Researcher: The target is an archaeal nucleotidyltransferase domain protein.

Target sequence: MSFNLNKELELIKKIKGFEHVRFIFLYGSTATGSAMKDSDIDIGIYYEGPENEASKFRLKVLIELASDKYDVKIFQQLPLYIKKEVIKGKLIYSNDLSFVNEVALDTIKDFNYFKKYYYDYIGLEMIT

Starting nanobody sequence: EVQLVESGGGLVQAGGSLRLSCVASGITDDDNVIAWYRQPPGNERDWVATIHEEETEYADSVKGRFTVSRDNAKNTLYLQMNSLEPEDTATYYCWDLQSQIWGQGTLVTVSS

Co-folded model of the target and the binder:
């Protein structure tokens, strides 16, 4: 599946504040090449800056794309389990591949650490 | 299922060259983000290089000496290592971001 967001990415690149975007992922069913329904196109954006400015940028992207088929999220504001799913998607933009790797490994590490601690805690109490 | 197998490691003298391979099964597209990492003896794993489509990035310590390339027909990622130094001694791993799978690693030893 060669689904791409080239047109959308060019629109996003023109939005004031784009210089703070470190990466963009396409994730969810659209990234996996699922059936063509009118479901959301899930876009995860890493915006380097204050939370309120990231949220404003998200709204500007939604306005520029001018369609309710796009679901745009700020990566840093997502729950950990959703972050892990975002990085399994397709990377459609980055300004630094090493940063993408760093964030991805940190996300996986945090997710696995939380799971391990919780399972060890529950298992230890149940065994002893 | 995605599987990554590194090969090509060995003993080489300082100033020498070595080419590592990472054979990836279960990866069918060239838009995966795939990286090389290395773990020196007794140290943590360090990033070496990443390739995504036609884009490549390198750690400063290897820039100009190491080159990543991909042969999609063989599902193989290569790391060409030139001008090797004793500090390059490490177990080298490939990693696929999309599947979150690591290879088992291949040992490179650079003697002075």

Modeller: Every structure and binding outcome here comes from computation, and none from measurement.

Researcher: Numbering each chain sequentially, take I to L at binder position 34, a CDR1 residue with no stable target contact. Does it undermine what the starting design does well?

Modeller: No, it is predicted to build on it. Leucine makes no lasting contact either, so the contacts don't explain the gain. This variant becomes the working design.

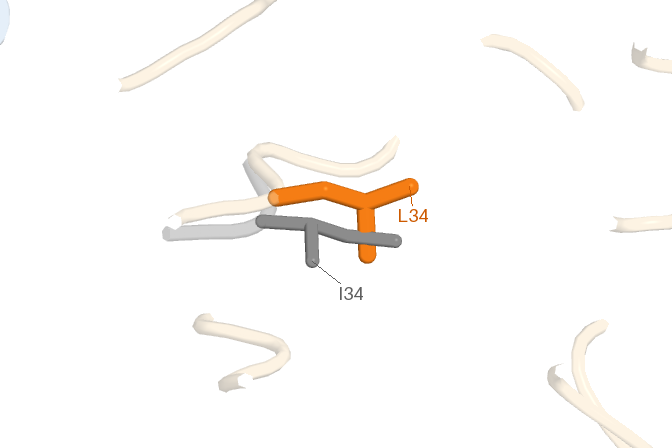
I to L at position 34, old side chain gray and new orange, with no target residue (otherwise blue) near enough to draw. Throughout, dashed lines are the polar contacts of just the one model drawn; the text follows the consensus of the predictions, so the two can differ.

Researcher: Binder L97, in CDR3, rests against target F25 and A104. Should I expect L to Q at position 97 to boost binding?

Modeller: No, expect a decline. Glutamine keeps F25 and hydrogen bonds to the target backbone at I87 and G89, but leaves A104, while binder Q100 loses its bond to K84 and its packing against K88. The new bonds probably don't repay the lost nonpolar fit.

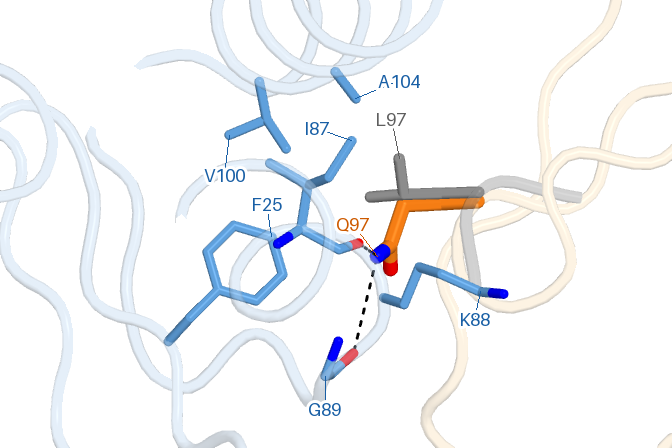
L to Q at position 97, with target F25, I87, G89 and A104.

Researcher: Binder D29 in CDR1 has no regular partner, while E57 in CDR2 touches target L97 near the like-charged D96. Is binding diminished by D to S at position 29 plus E to Y at position 57?

Modeller: Yes, predicted binding is greatly diminished. No reliable bound arrangement emerges, and neither mutation can be singled out.

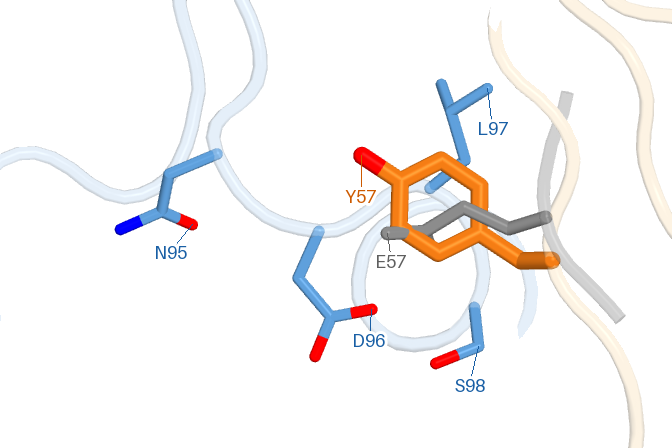
E to Y at position 57, with target D96, L97 and S98.

Researcher: Binder D31, in CDR1, forms a salt bridge with target K90. Give a verdict on D to K at position 31: tighter, looser or the same?

Modeller: Much looser, as modelled, with no dependable placement. Lysine would face another positive charge, probably turning attraction into repulsion.

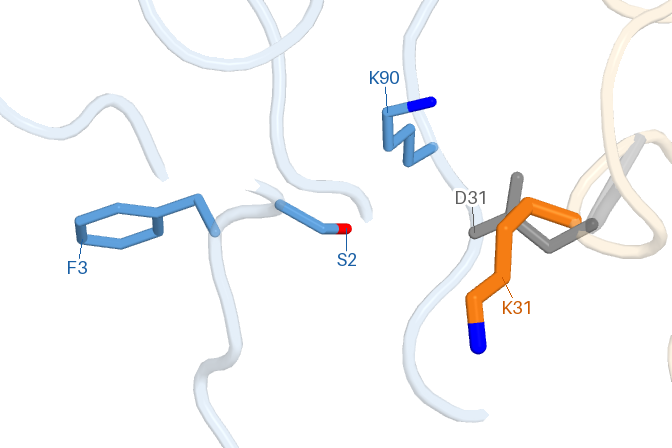
D to K at position 31, with target S2, F3 and K90.

Researcher: Binder T50, in CDR2, touches target L97 and N101 and hydrogen bonds to the latter. Does T to V at position 50 reduce affinity?

Modeller: Yes, it sharply reduces predicted affinity, leaving the complex uncertain. Valine is similar in size but lacks the bonding hydroxyl, though that alone may not explain the drop.

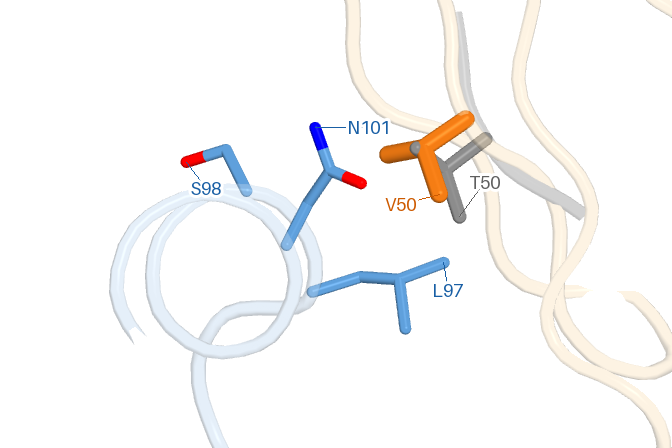
T to V at position 50, with target L97, S98 and N101.

Researcher: Binder Q100, in CDR3, hydrogen bonds to target K84 and lies against K88 and I108. Does Q to Y at position 100 undermine the working design?

Modeller: Yes, it is predicted to. The ring touches target K84, I87, K88, A104 and I108, and binder L97 reaches target V100, but the K84 hydrogen bond disappears. That bond may be worth more than the broader packing.

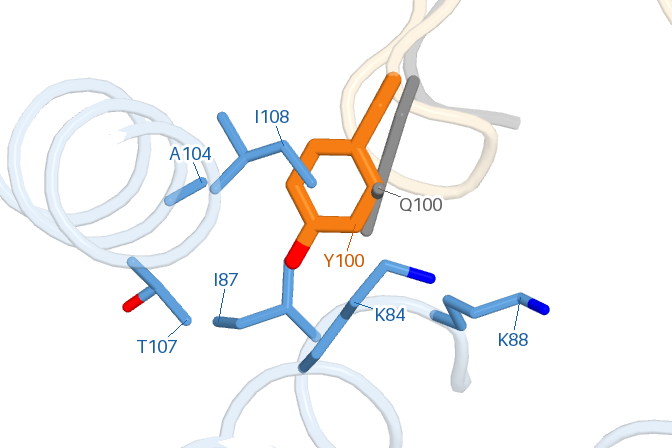
Q to Y at position 100, with target K84, I87, K88, A104 and I108.

Researcher: Binder N32, in CDR1, has no persistent target contact. Should I expect a boost from N to S at position 32?

Modeller: No, expect a steep decline, with no convincing complex. The contacts offer no explanation, although asparagine might help shape the loop carrying binder D31.

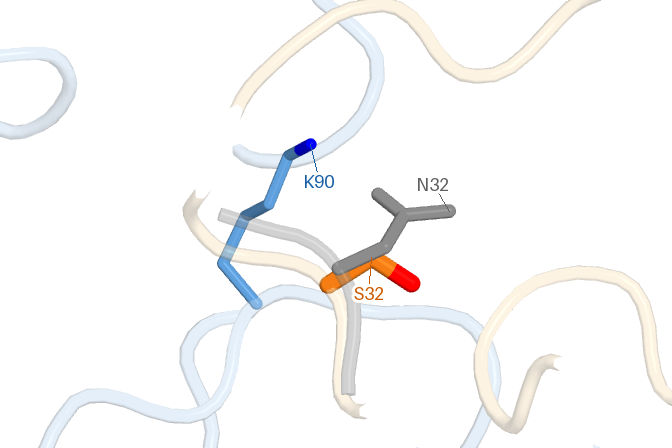
N to S at position 32, overlaid on the earlier design's pose, with target K90.

Researcher: Binder A35, in CDR1, only grazes target N101. Is binding diminished by A to I at position 35?

Modeller: Yes, severely in the prediction, which cannot place the binder reliably. There may be no room for a larger, branched side chain.

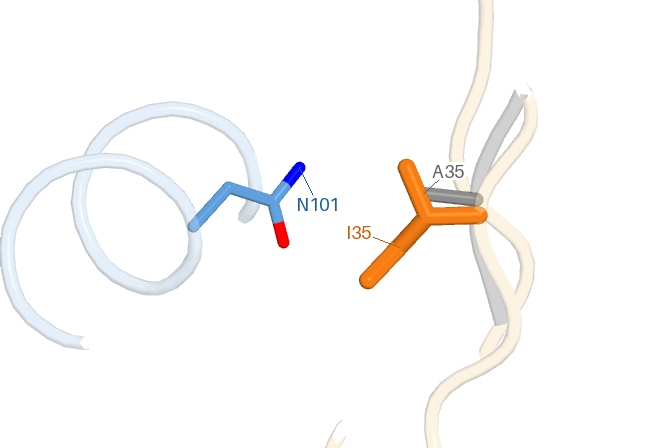
A to I at position 35, with target N101.

Researcher: Binder D31 pairs with target K90, and binder L97 meets F25 and A104. What is the verdict on D to N at position 31 with L to F at position 97?

Modeller: Far looser is the prediction, with no settled geometry. Asparagine removes the salt bridge's negative charge and phenylalanine may crowd its site, but their effects can't be separated.

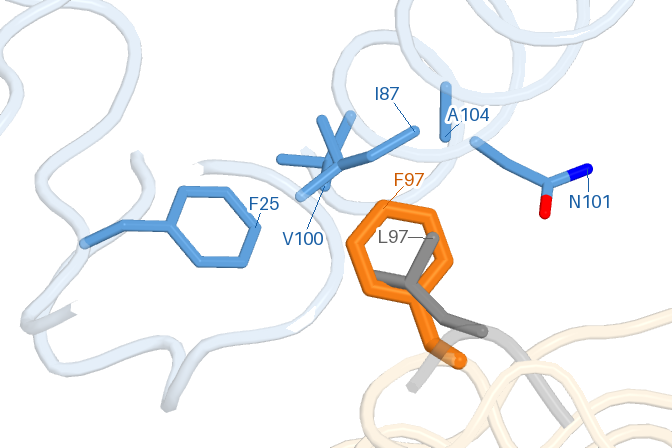
L to F at position 97, with target F25, I87 and A104.

Researcher: Binder E55, in CDR2, just brushes target L97. Does E to L at position 55 reduce affinity?

Modeller: Yes, it reduces computed affinity. Leucine still only skims that residue, so it probably leaves a greasy side chain exposed for little return.

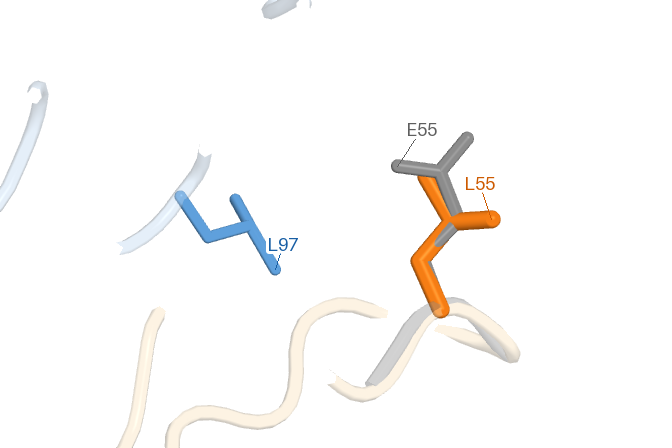
E to L at position 55, with target L97.

Researcher: Binder E57 sits against target L97, close to the negative D96. Does E to G at position 57 undermine the working design?

Modeller: Yes, badly, according to the prediction, and no clear binding mode remains. Glycine removes the like charge, but also gives up side-chain packing and may loosen the backbone.

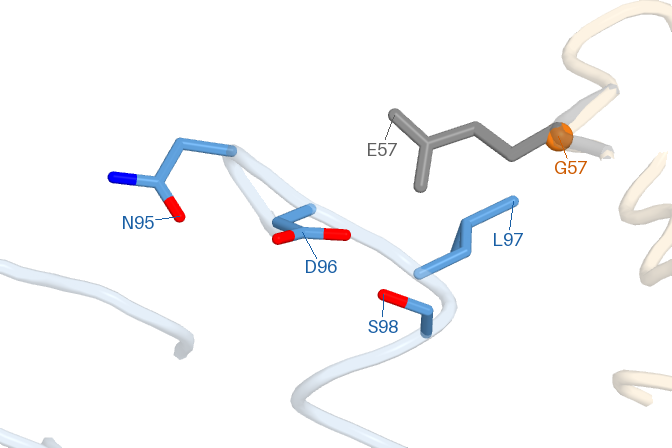
E to G at position 57, overlaid on the earlier design's pose, with target D96 and L97.

Researcher: Binder D29 lacks a stable contact, and T50 touches target L97 and bonds to N101. Should D to Y at position 29 with T to D at position 50 boost binding?

Modeller: No, expect a large decline, without a trustworthy complex. Burying a charge beside target L97 could be costly, though either mutation may be responsible.

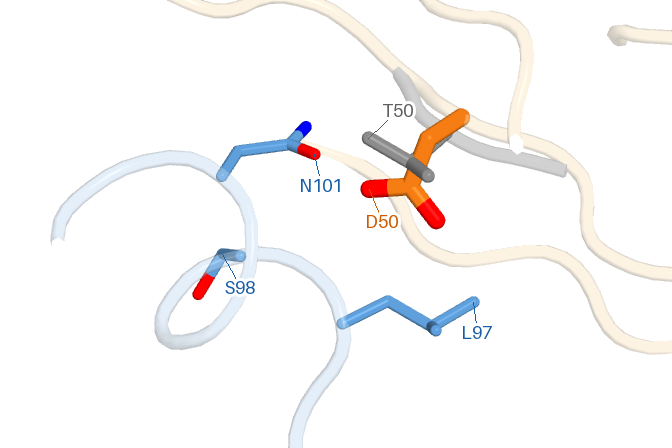
T to D at position 50, overlaid on the earlier design's pose, with target L97, S98 and N101.

Researcher: Is binding diminished by L to M at binder position 97, where leucine contacts target F25 and A104?

Modeller: No, predicted binding is about the same. Methionine keeps both contacts and adds target V100 and N101. A flexible nonpolar chain seems acceptable but brings no clear advantage, so leucine stays.

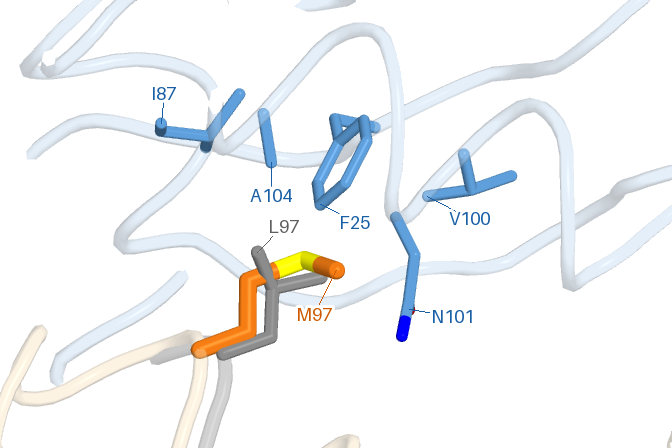
L to M at position 97, with target F25, V100, N101 and A104.

Researcher: Give a verdict on E to L at binder position 57, replacing the glutamate beside target D96 and L97.

Modeller: Much looser, as computed, with the binder's position unresolved. Removing the charge while keeping bulk is apparently insufficient, perhaps because leucine offers nearby polar groups no partner.

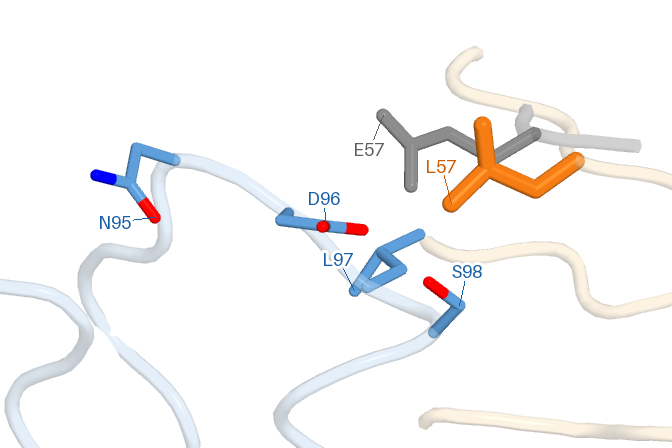
E to L at position 57, with target D96, L97 and S98.

Researcher: For that same glutamate by target D96 and L97, does E to Q at position 57 reduce affinity?

Modeller: No, it raises predicted affinity. Glutamine hydrogen bonds to target D96 and the backbone of L97 and S98. The amide likely suits this site because it keeps glutamate's reach, drops the repelling charge and can donate hydrogen bonds. Q57 joins L34 in the working design.

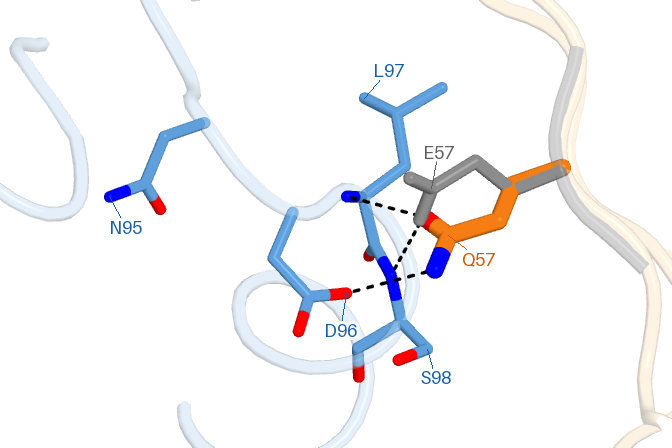
E to Q at position 57, with target D96, L97 and S98.

Researcher: In CDR3, W95 lies against target N101 and L105, while Q98 touches K88 and bonds to the G89 backbone. Do W to Y at position 95 and Q to F at position 98 undermine the working design?

Modeller: Yes, heavily in the model, which finds no credible docking. Tyrosine covers less surface and phenylalanine's side chain cannot make that bond; either or both could matter.

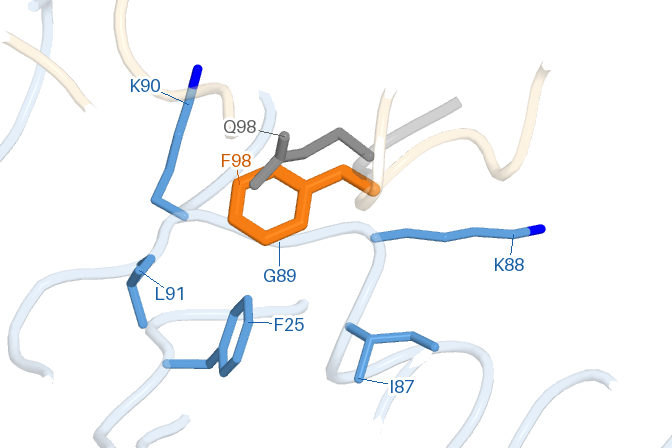
Q to F at position 98, overlaid on the earlier design's pose, with target K88, G89 and K90.

Researcher: Binder L97 now touches target F25, I87 and A104, and Q100 meets K84, K88 and I108, bonding to K84. Should I expect a boost from L to I at position 97 with Q to L at position 100?

Modeller: No, expect a major decline. Isoleucine contacts target I87, N101 and A104 but loses F25, while leucine keeps K88 and I108 but loses K84. Both losses are plausible causes, and neither is isolated.

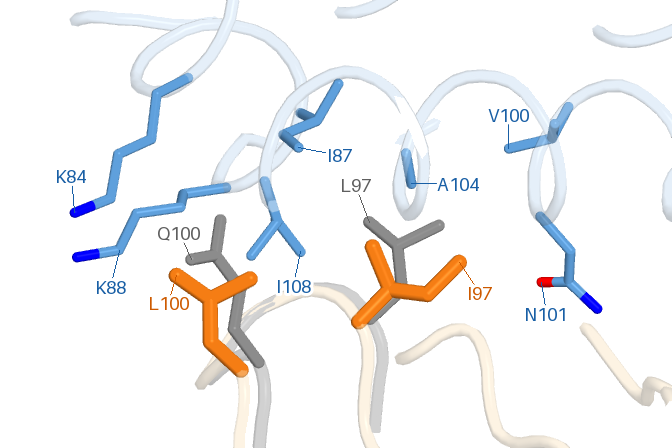
L to I at position 97 and Q to L at position 100, with target K84, I87, K88, A104 and I108.

Researcher: Binder T50 and E55 both now rest on target L97, and T50 bonds to N101. Is binding diminished by T to I at position 50 with E to R at position 55?

Modeller: No, predicted binding is enhanced, and both mutations enter the working design. Isoleucine lies against target L97 and S98. Arginine keeps the L97 contact and hydrogen bonds to the side chain and backbone of target S94. Binder W95 trades packing on N101 for I108, Q57 loses its S98 backbone bond, and binder L97 leaves I87.

Arginine's reach and isoleucine's bulk may both help, but neither earns separate credit. Since valine alone fares poorly at position 50, simply making that site nonpolar is not the explanation.

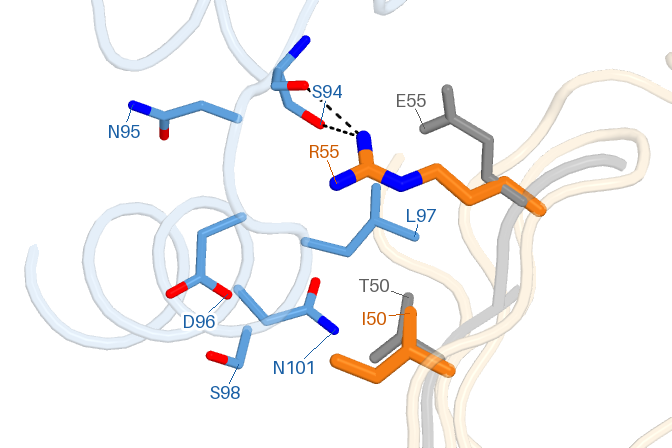
T to I at position 50 and E to R at position 55, with target S94, L97, S98 and N101.

Researcher: In this background, binder L97 contacts target F25 and A104. Does L to Q at position 97 reduce affinity here?

Modeller: Yes, it greatly reduces predicted affinity. Glutamine again keeps F25, bonds to the target backbone at I87 and G89, and loses A104. Binder W95 shifts from I108 to N101, and Q98 and Q100 lose packing against K88 and K84, respectively. A polar residue here seems to unsettle the rest of CDR3.

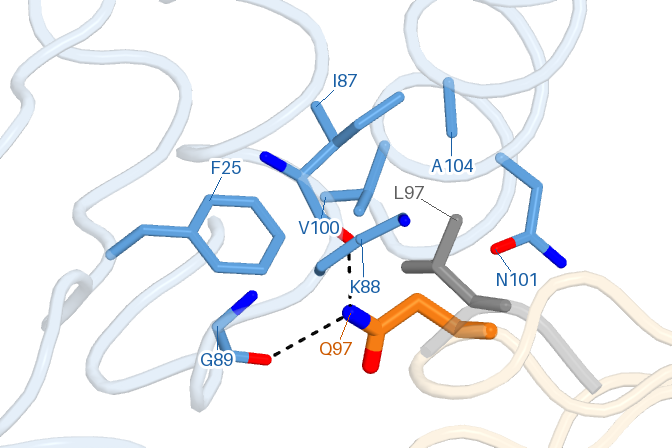
L to Q at position 97, with target F25, I87, G89 and A104.

Researcher: Which design comes out best overall?

Modeller: The one carrying L34, I50, R55 and Q57. It is predicted to bind far better than the start, with a confidently modelled interface.

Its sequence: EVQLVESGGGLVQAGGSLRLSCVASGITDDDNVLAWYRQPPGNERDWVAIIHEERTQYADSVKGRFTVSRDNAKNTLYLQMNSLEPEDTATYYCWDLQSQIWGQGTLVTVSS

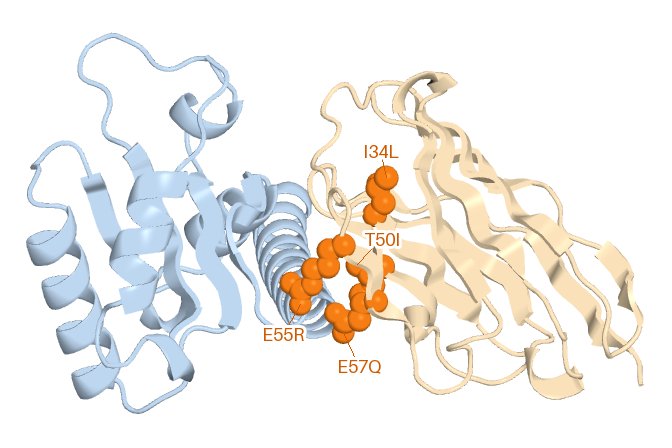
The whole final complex, target pale blue and binder pale orange, with side chains that differ from the start as orange spheres.

Researcher: What does this target want from a binder?

Modeller: The predictions favor nonpolar packing combined with well-matched polar partners. Binder position 97 suits leucine or methionine against target F25 and A104. The binder's aromatic Y37, W95 and W102 cover target L105, W47 meets S98, and V33 and H52 meet L91, though none of these is varied alone.

Among polar sites, they favor an acid at binder position 31 for target K90, and glutamine at 57 for the region around D96, at 98 for the G89 backbone and at 100 for K84. Binder I50 and R55 are favored as a pair around target L97, with arginine reaching S94.

They argue against a positive charge at binder position 31, serine at 32, bulk at 35, valine at 50, leucine at 55, glycine or leucine at 57, glutamine at 97, and trading the hydrogen bond at 100 for more packing.